The target was a DNA-binding transcriptional regulator of the HxlR family, from Bacteroidota. Its site was a mostly helical surface, with a leucine-rich centre bordered by polar and positively charged side chains.

Target sequence: MKVIKDENLPDKEACAGSLKNVIDALYVLNGKWKLALILSLVQSSKRFNEIQQELTGISAKVLAKELKDLELNDFIKRNVYPTTPVSIIYEATGYSRTLKNVLGELSAWGEQHREKVKQSMRKQS

Starting minibinder, 63 residues: GWIAEALRSGELTKEQLRSAAAVILRLRRAQNEEDVRSGEISRAEAEGIEASLRNLFESMLNQ

The predicted pose of the binder on its target:
Amino acid sequence: MKVIKDENLPDKEACAGSLKNVIDALYVLNGKWKLALILSLVQSSKRFNEIQQELTGISAKVLAKELKDLELNDFIKRNVYPTTPVSIIYEATGYSRTLKNVLGELSAWGEQHREKVKQSMRKQS
Amino acid sequence: GWIAEALRSGELTKEQLRSAAAVILRLRRAQNEEDVRSGEISRAEAEGIEASLRNLFESMLNQ
């Protein structure tokens, strides 16, 4: 598959893999409710109606769809307890901790940009 | 959760979380405005998404 002989050109297979990794990382950030759902469950485990009450304006249909999607992607898990009636509790998984690196990088980049703007403002005296 | 734990341990500062939240909320607002323009979501839904995310960040910062 690799047709590139020049070391100065990016490896097409490696470059395509890096783009796929970026797209996967953006999965959470591009979703309309996904980040809010994860952040809610990182704070505490909750029942369906508790999540719906916290996320203003989400319909039950959308909430059910997003929770299933996040479960399939291992960001949350759905716990079923044999109580009377049956208790279903959602929680964030340990995998959700991968977002810490995203938050750190966004913070670092935002800080660099703010410092650049401050320097530009000083030069406009 | 792990965010609260990271804040207690110093692995994540409140300033870092605040900066990340500002970037994330700006991006979400821009995407929501596009989705409203295209008809994919209503204005009310866009406002709910943004408000919910903002409230969650504020909750974490006030712990």

The binder's first helix set Trp2 and Ile3 against target Val42, its second reached from target Ser107 to Lys32, and its third laid hydrophobic side chains over target Leu35, Ala36 and Leu39. All structures and outcomes here were predicted by a model, and none was tested in the lab. Each design was built on the running best and compared with it. Residues belong to the binder unless marked as the target's.

## Design 1

Swapping in Glu34→Arg left the binder with much stronger predicted binding. Neither side chain at this helix 2 position made a lasting contact with the target, so the contacts did not explain the gain. Arg34 was carried forward.

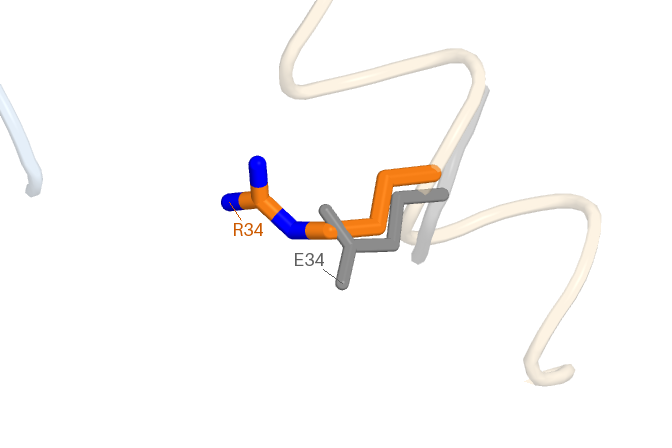
Glu34→Arg, with the old side chain in gray and the new in orange; target residues, blue in close-ups, were too distant to draw. In every panel, a dashed line is a polar contact in that particular model; a bond that most other predictions lack is treated as absent in the text.

## Design 2

The predicted interface for Glu45→Arg + Ser59→Ala was far worse than that of the running best. In helix 3, Glu45 had grazed target Trp33 and Ser59 had hydrogen-bonded to target Gln43. The variant could not be placed reliably. Alanine cannot make that bond, and arginine may have suited the region near target Lys32 poorly. Neither was kept.

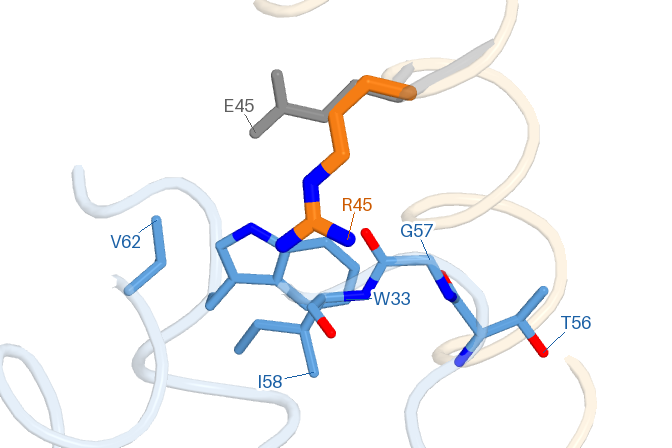
Glu45→Arg, overlaid on the earlier pose, with target Trp33, Thr56 and Ile58.

## Design 3

Given Leu56→Met, the model expected diminished binding. In helix 3, methionine kept leucine's contacts with target Ala36, Leu39 and Ser40 and also reached target Glu54. Elsewhere, Leu12 met target Leu103, but Glu5 lost its salt bridge to target Arg97. The extra reach perhaps failed to offset that loss and a more flexible side chain. Leu56 stayed.

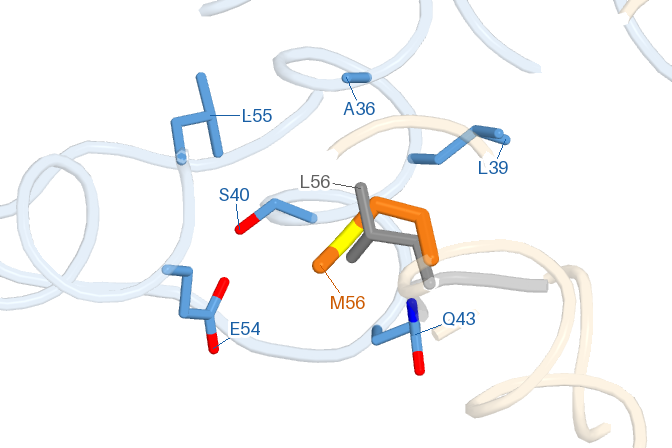
Leu56→Met among target Ala36, Leu39, Ser40 and Glu54.

## Design 4

My read on Gly1→Met + Ser52→Thr was a large loss in predicted affinity. The first residue traded a backbone hydrogen bond with target Val42 for packing against target Gln43. In helix 3, Thr52 kept serine's contacts with target Leu55 and Thr56 and added target Trp33. Trp2 and Glu5 lost their polar links to target Ser96 and Arg97, hinting at a disturbed N-terminus, though either mutation could have been responsible. Both were dropped.

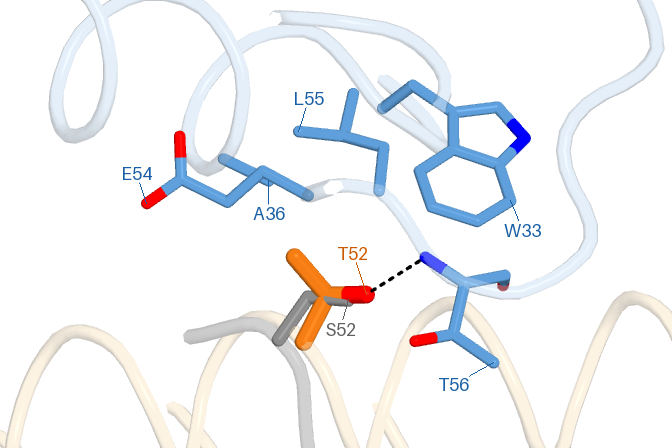
Ser52→Thr beside target Trp33, Leu55 and Thr56.

## Design 5

Swapping in Ile3→Tyr made for a far weaker binder in the model. Ile3, in helix 1, had rested against target Val42, and with tyrosine no dependable binding mode emerged. The larger, more polar ring may not have fitted there, and Ile3 was retained.

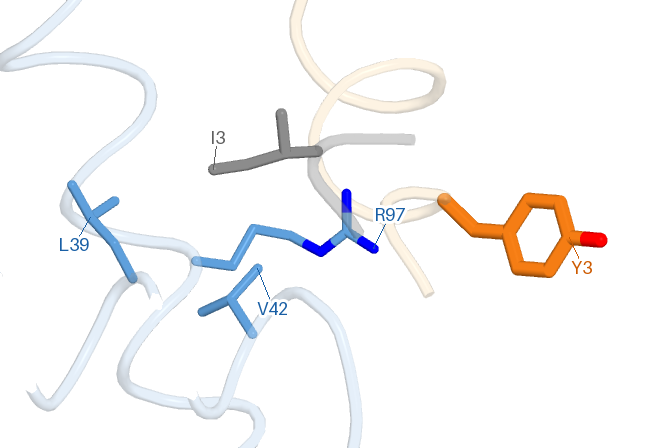
Ile3→Tyr, overlaid on the earlier pose, with target Leu39, Val42 and Arg97.

## Design 6

For Ile49→Leu, the computed interface fell far below that of the running best. From helix 3, Ile49 had nestled against target Lys32 and Trp33, whereas the variant's placement was uncertain. Leucine has the same size and similar hydrophobicity but branches differently, which suggested that shape mattered here. Ile49 stayed.

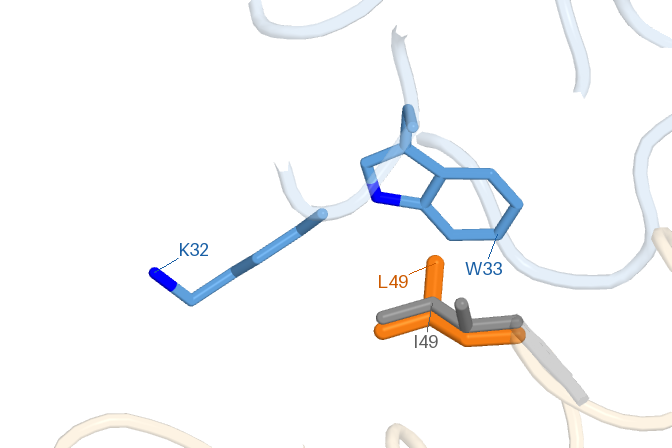
Ile49→Leu, overlaid on the earlier pose, with target Lys32 and Trp33.

## Design 7

Given Ser19→Asn + Gly48→Asn, the model expected improved binding. Asn19 in helix 2 lay against target Ser107, as serine had. In helix 3, Asn48 packed against target Thr56, which glycine had only brushed, while Glu40 stopped packing against target Lys32. Larger polar side chains may have filled out the rim of the interface, but neither was tested alone. Both joined the running best.

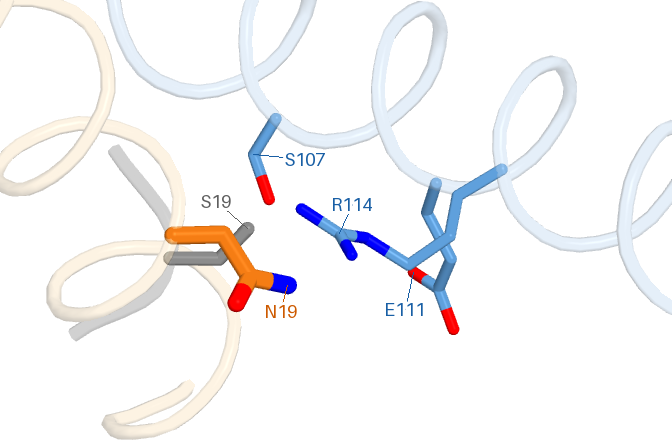
Ser19→Asn near target Ser107, Glu111 and Arg114.

## Design 8

I read Leu17→Glu + Asn19→Lys + Met60→Phe as a steep drop in modelled affinity. In helix 2, Leu17 had skimmed target Leu103 and Asn19 had met target Ser107, while Met60 in helix 3 had covered target Leu39 and Gln43. The new complex was too uncertain to interpret. A charge beside a leucine, a lysine near target Arg114 or a rigid ring replacing methionine could each have hurt. None was kept.

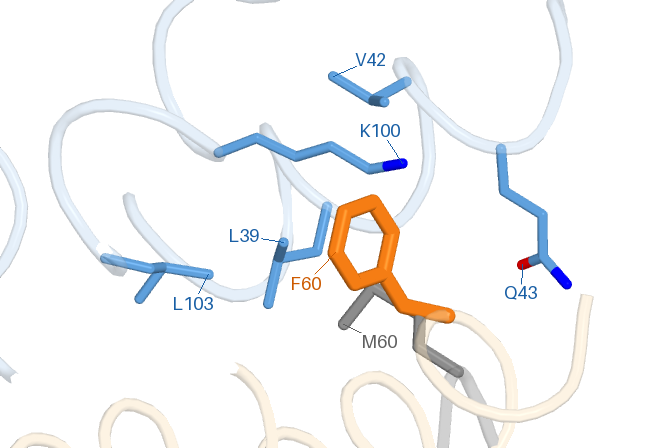
Met60→Phe with target Leu39, Val42, Gln43 and Leu103.

## Design 9

Swapping in Leu27→Ala + Ile41→Arg + Ser59→Leu left predicted binding much weaker. Leu27 in helix 2 had lightly touched target Leu29, loop residue Ile41 had leaned on target Lys32, and Ser59 had bonded to target Gln43. No trustworthy arrangement was found afterwards. Repulsion between arginine and that lysine was one plausible cause, and the missing hydroxyl another. The set was discarded.

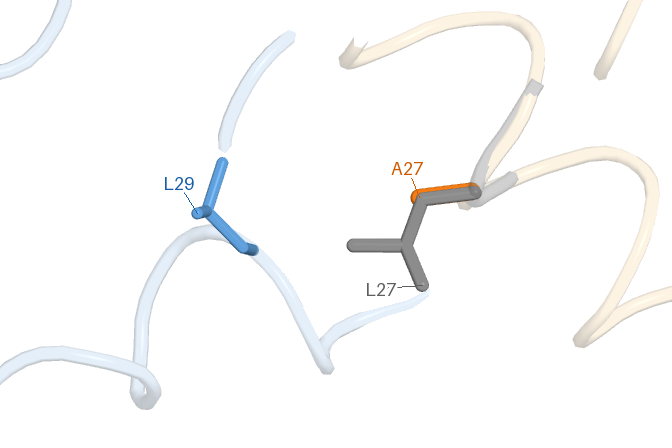
Leu27→Ala, overlaid on the earlier pose, with target Leu29.

## Design 10

The modelled interface for Gln31→Trp + Ile49→Gly was far poorer than that of the running best. Gln31 in helix 2 had hydrogen-bonded to target Asn30, and Ile49 had sat against target Lys32 and Trp33. The model could not settle on a complex. Glycine removed that packing side chain and may have loosened helix 3, while tryptophan may have been too bulky for a polar contact. Both were dropped.

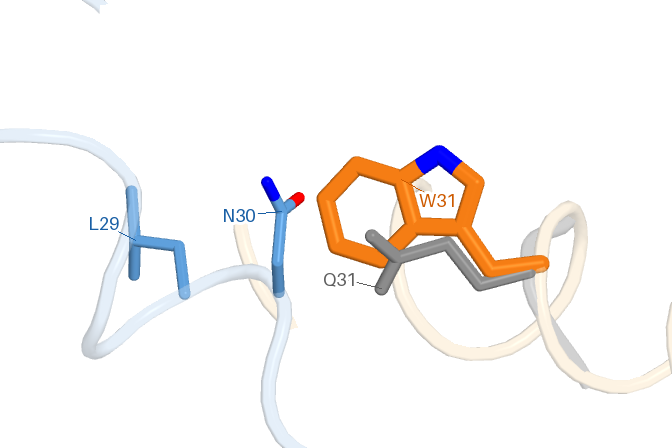
Gln31→Trp, overlaid on the earlier pose, with target Leu29 and Asn30.

## Design 11

Given Arg28→Lys + Phe57→Leu, the model expected sharply diminished binding. In helix 2, Arg28 had hydrogen-bonded to the backbone of target Leu29, Asn30 and Gly31 and packed against target Lys32. Lysine kept only the bonds to target Leu29 and Gly31. In helix 3, Leu57 still touched target Leu39.

Gln31 shifted its bond to the backbone of target Asn30, and the Leu56 backbone gained one to target Gln43, but Asp35 and Glu40 lost their salt bridges to target Lys32. Those losses, or the smaller side chain at 57, may have been the cost. The pair was not kept.

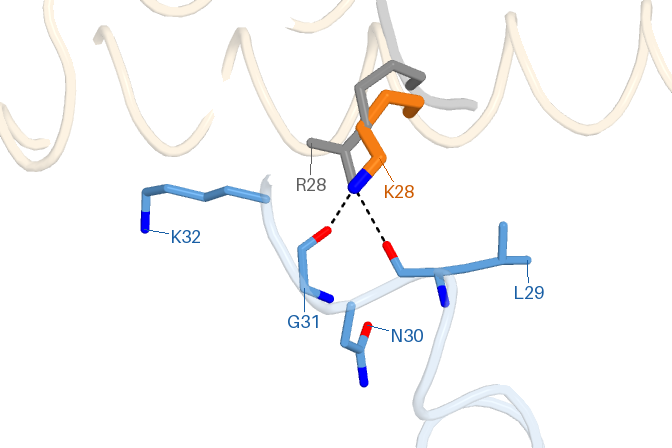
Arg28→Lys beside target Leu29, Asn30, Gly31 and Lys32.

## Design 12

My read on Arg28→Lys + Asp35→Ile + Asn48→Gly was a gain in predicted affinity. Lys28 again bonded to the backbone of target Leu29 and Gly31. Position 35 in helix 2 exchanged a salt bridge with target Lys32 for packing against it, plausibly because a lysine's long carbon stem offers a nonpolar surface. Restoring Gly48 left only a light touch on target Trp33 and Thr56.

At the N-terminus, Gly1 and Trp2 gained backbone hydrogen bonds with target Gln43 and Val42, and Ile3 reached target Gln43. No single mutation could be credited, but Lys28 was evidently tolerated in this company. All three were carried forward.

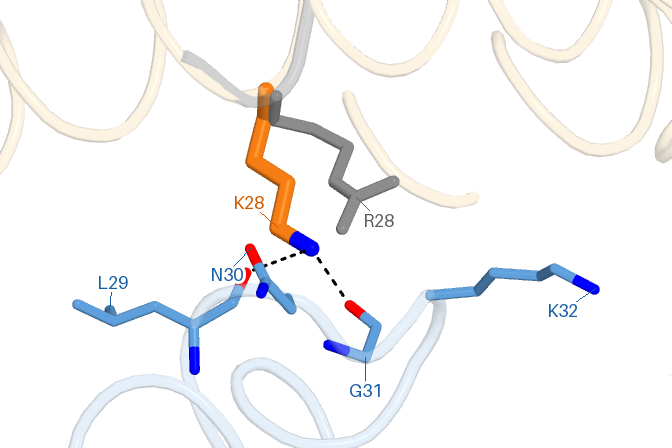
Arg28→Lys with the target stretch from Leu29 to Lys32.

## Design 13

Swapping in Leu17→Phe + Lys28→Tyr + Glu45→Leu gave a binder predicted to be much weaker. Leu17 had been marginal at target Leu103, but Lys28 had bonded to the target backbone, and Glu45 had both packed against and hydrogen-bonded to target Trp33. The variant had no reliable placement, perhaps because leucine could not accept that bond or tyrosine could not mimic lysine. None was retained.

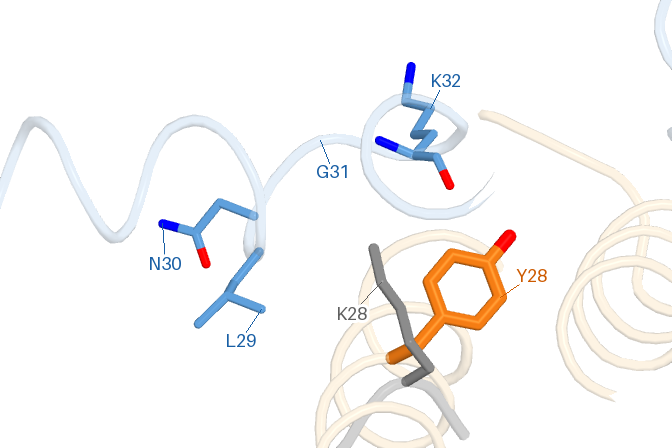
Lys28→Tyr, overlaid on the earlier pose, with target Leu29, Asn30, Gly31 and Lys32.

## Design 14

For Lys28→Tyr + Ile49→His, the predicted interface was far worse than that of the running best. The original residues had held target Leu29, Gly31, Lys32 and Trp33 between them, and their replacements yielded no convincing complex. Rigid rings may have crowded this short stretch of the target. The running best was unchanged.

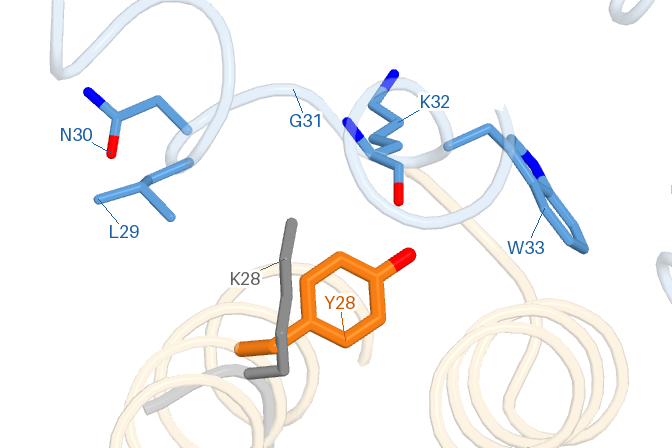
Lys28→Tyr, overlaid on the earlier pose, with target Leu29 through Trp33.

## Design 15

Given Glu11→Thr + Lys28→Glu + Ile49→Val, the model expected greatly diminished binding. Loop residue Glu11 had formed salt bridges with target Arg97 and Lys100, which threonine cannot do. Glutamate at 28 could not donate lysine's hydrogen bonds, and valine offered less bulk to target Lys32 and Trp33. With the variant's position unresolved, these remained possible causes only. All were dropped.

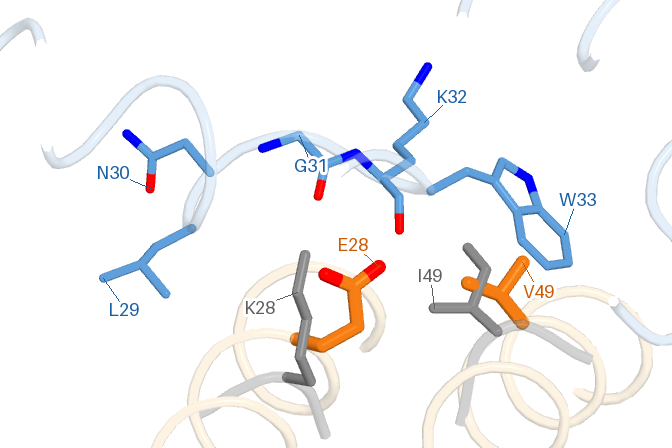
Lys28→Glu + Ile49→Val, overlaid on the earlier pose, with target Leu29 through Trp33.

## Design 16

I read Leu12→Lys as a large loss in computed affinity. From the loop after helix 1, Leu12 had packed against target Leu103, and the lysine variant could not be positioned with confidence. Putting a charge into a leucine-to-leucine contact was the likely problem. Leu12 stayed.

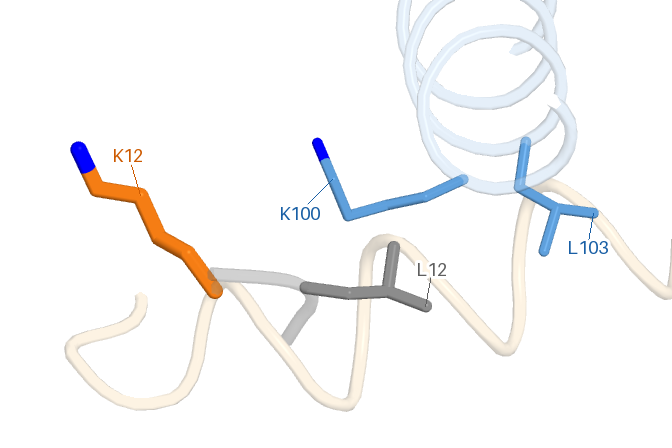
Leu12→Lys, overlaid on the earlier pose, with target Lys100 and Leu103.

## Design 17

Swapping in Glu11→Arg + Asn19→Asp + Glu45→Gln left the binder far weaker by prediction. Glu11 had paired with target Arg97 and Lys100, while Asn19 and Glu45 had hydrogen-bonded to target Ser107 and Trp33, respectively. No clear binding mode remained. Reversing the charge at 11 was the most obvious suspect, though the subtler mutations could have contributed. None was kept.

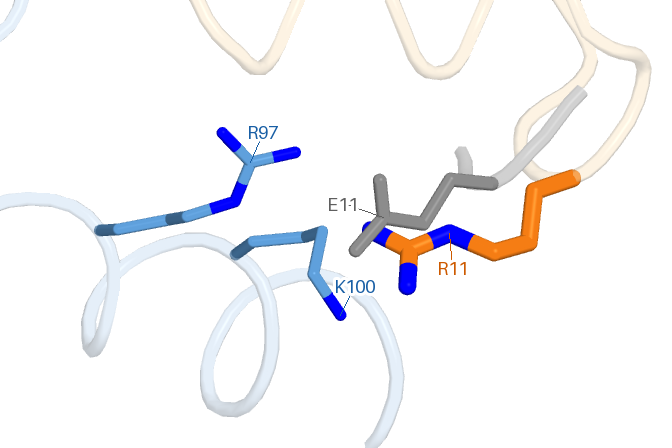
Glu11→Arg, overlaid on the earlier pose, with target Arg97 and Lys100.

## The overall best and what the predictions favored

Design 12 was the overall best, with much better predicted binding than the start. It carried Ser19→Asn + Arg28→Lys + Glu34→Arg + Asp35→Ile.

Its sequence: GWIAEALRSGELTKEQLRNAAAVILRLKRAQNERIVRSGEISRAEAEGIEASLRNLFESMLNQ

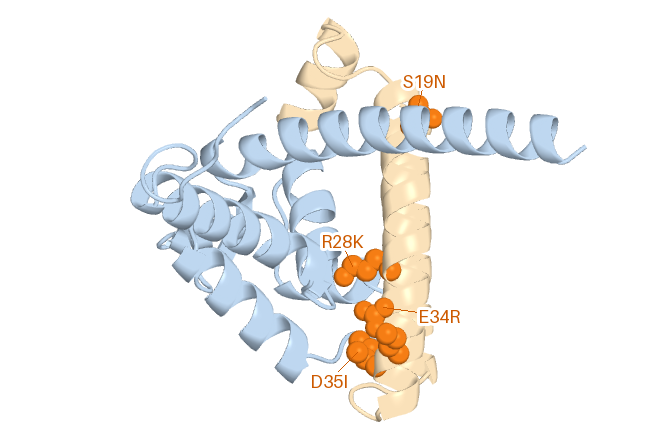
The whole final complex, with the target in pale blue, the binder in pale orange and side chains that differ from the start as orange spheres.

The predictions favored a hydrophobic centre, with Leu12, Ala20, Ile24, Leu53, Leu56, Phe57 and Met60 covering target Leu35, Ala36, Leu39, Leu103 and Leu106. Trp2 and Ile3 held one end at target Val42. At the other, Ile35, Ile41 and Ile49 surrounded target Lys32, with Ile49 also against target Trp33. Single mutations supported isoleucine over tyrosine at 3, leucine over lysine at 12, isoleucine over leucine at 49 and leucine over methionine at 56.

Around that centre, the favored design had matched polar partners: acidic Glu11 for target Arg97 and Lys100, Glu40 for target Lys32, and a long, basic hydrogen-bond donor at 28 for the target backbone. Asn19, Gln31, Glu45 and Ser59 bonded to target Ser107, Asn30, Trp33 and Gln43, respectively. These preferences were less certain, since the positions were changed only in combination or not at all. Arginine was strongly favored over glutamate at 34 despite making no stable contact.

The predictions argued against charges in the hydrophobic contacts and, more tentatively, against positive residues facing the target's basic ones, aromatic rings at 28 and the removal of hydrogen-bonding groups at 45 and 59. They also warned against assuming that a swap between similar hydrophobic side chains would be harmless.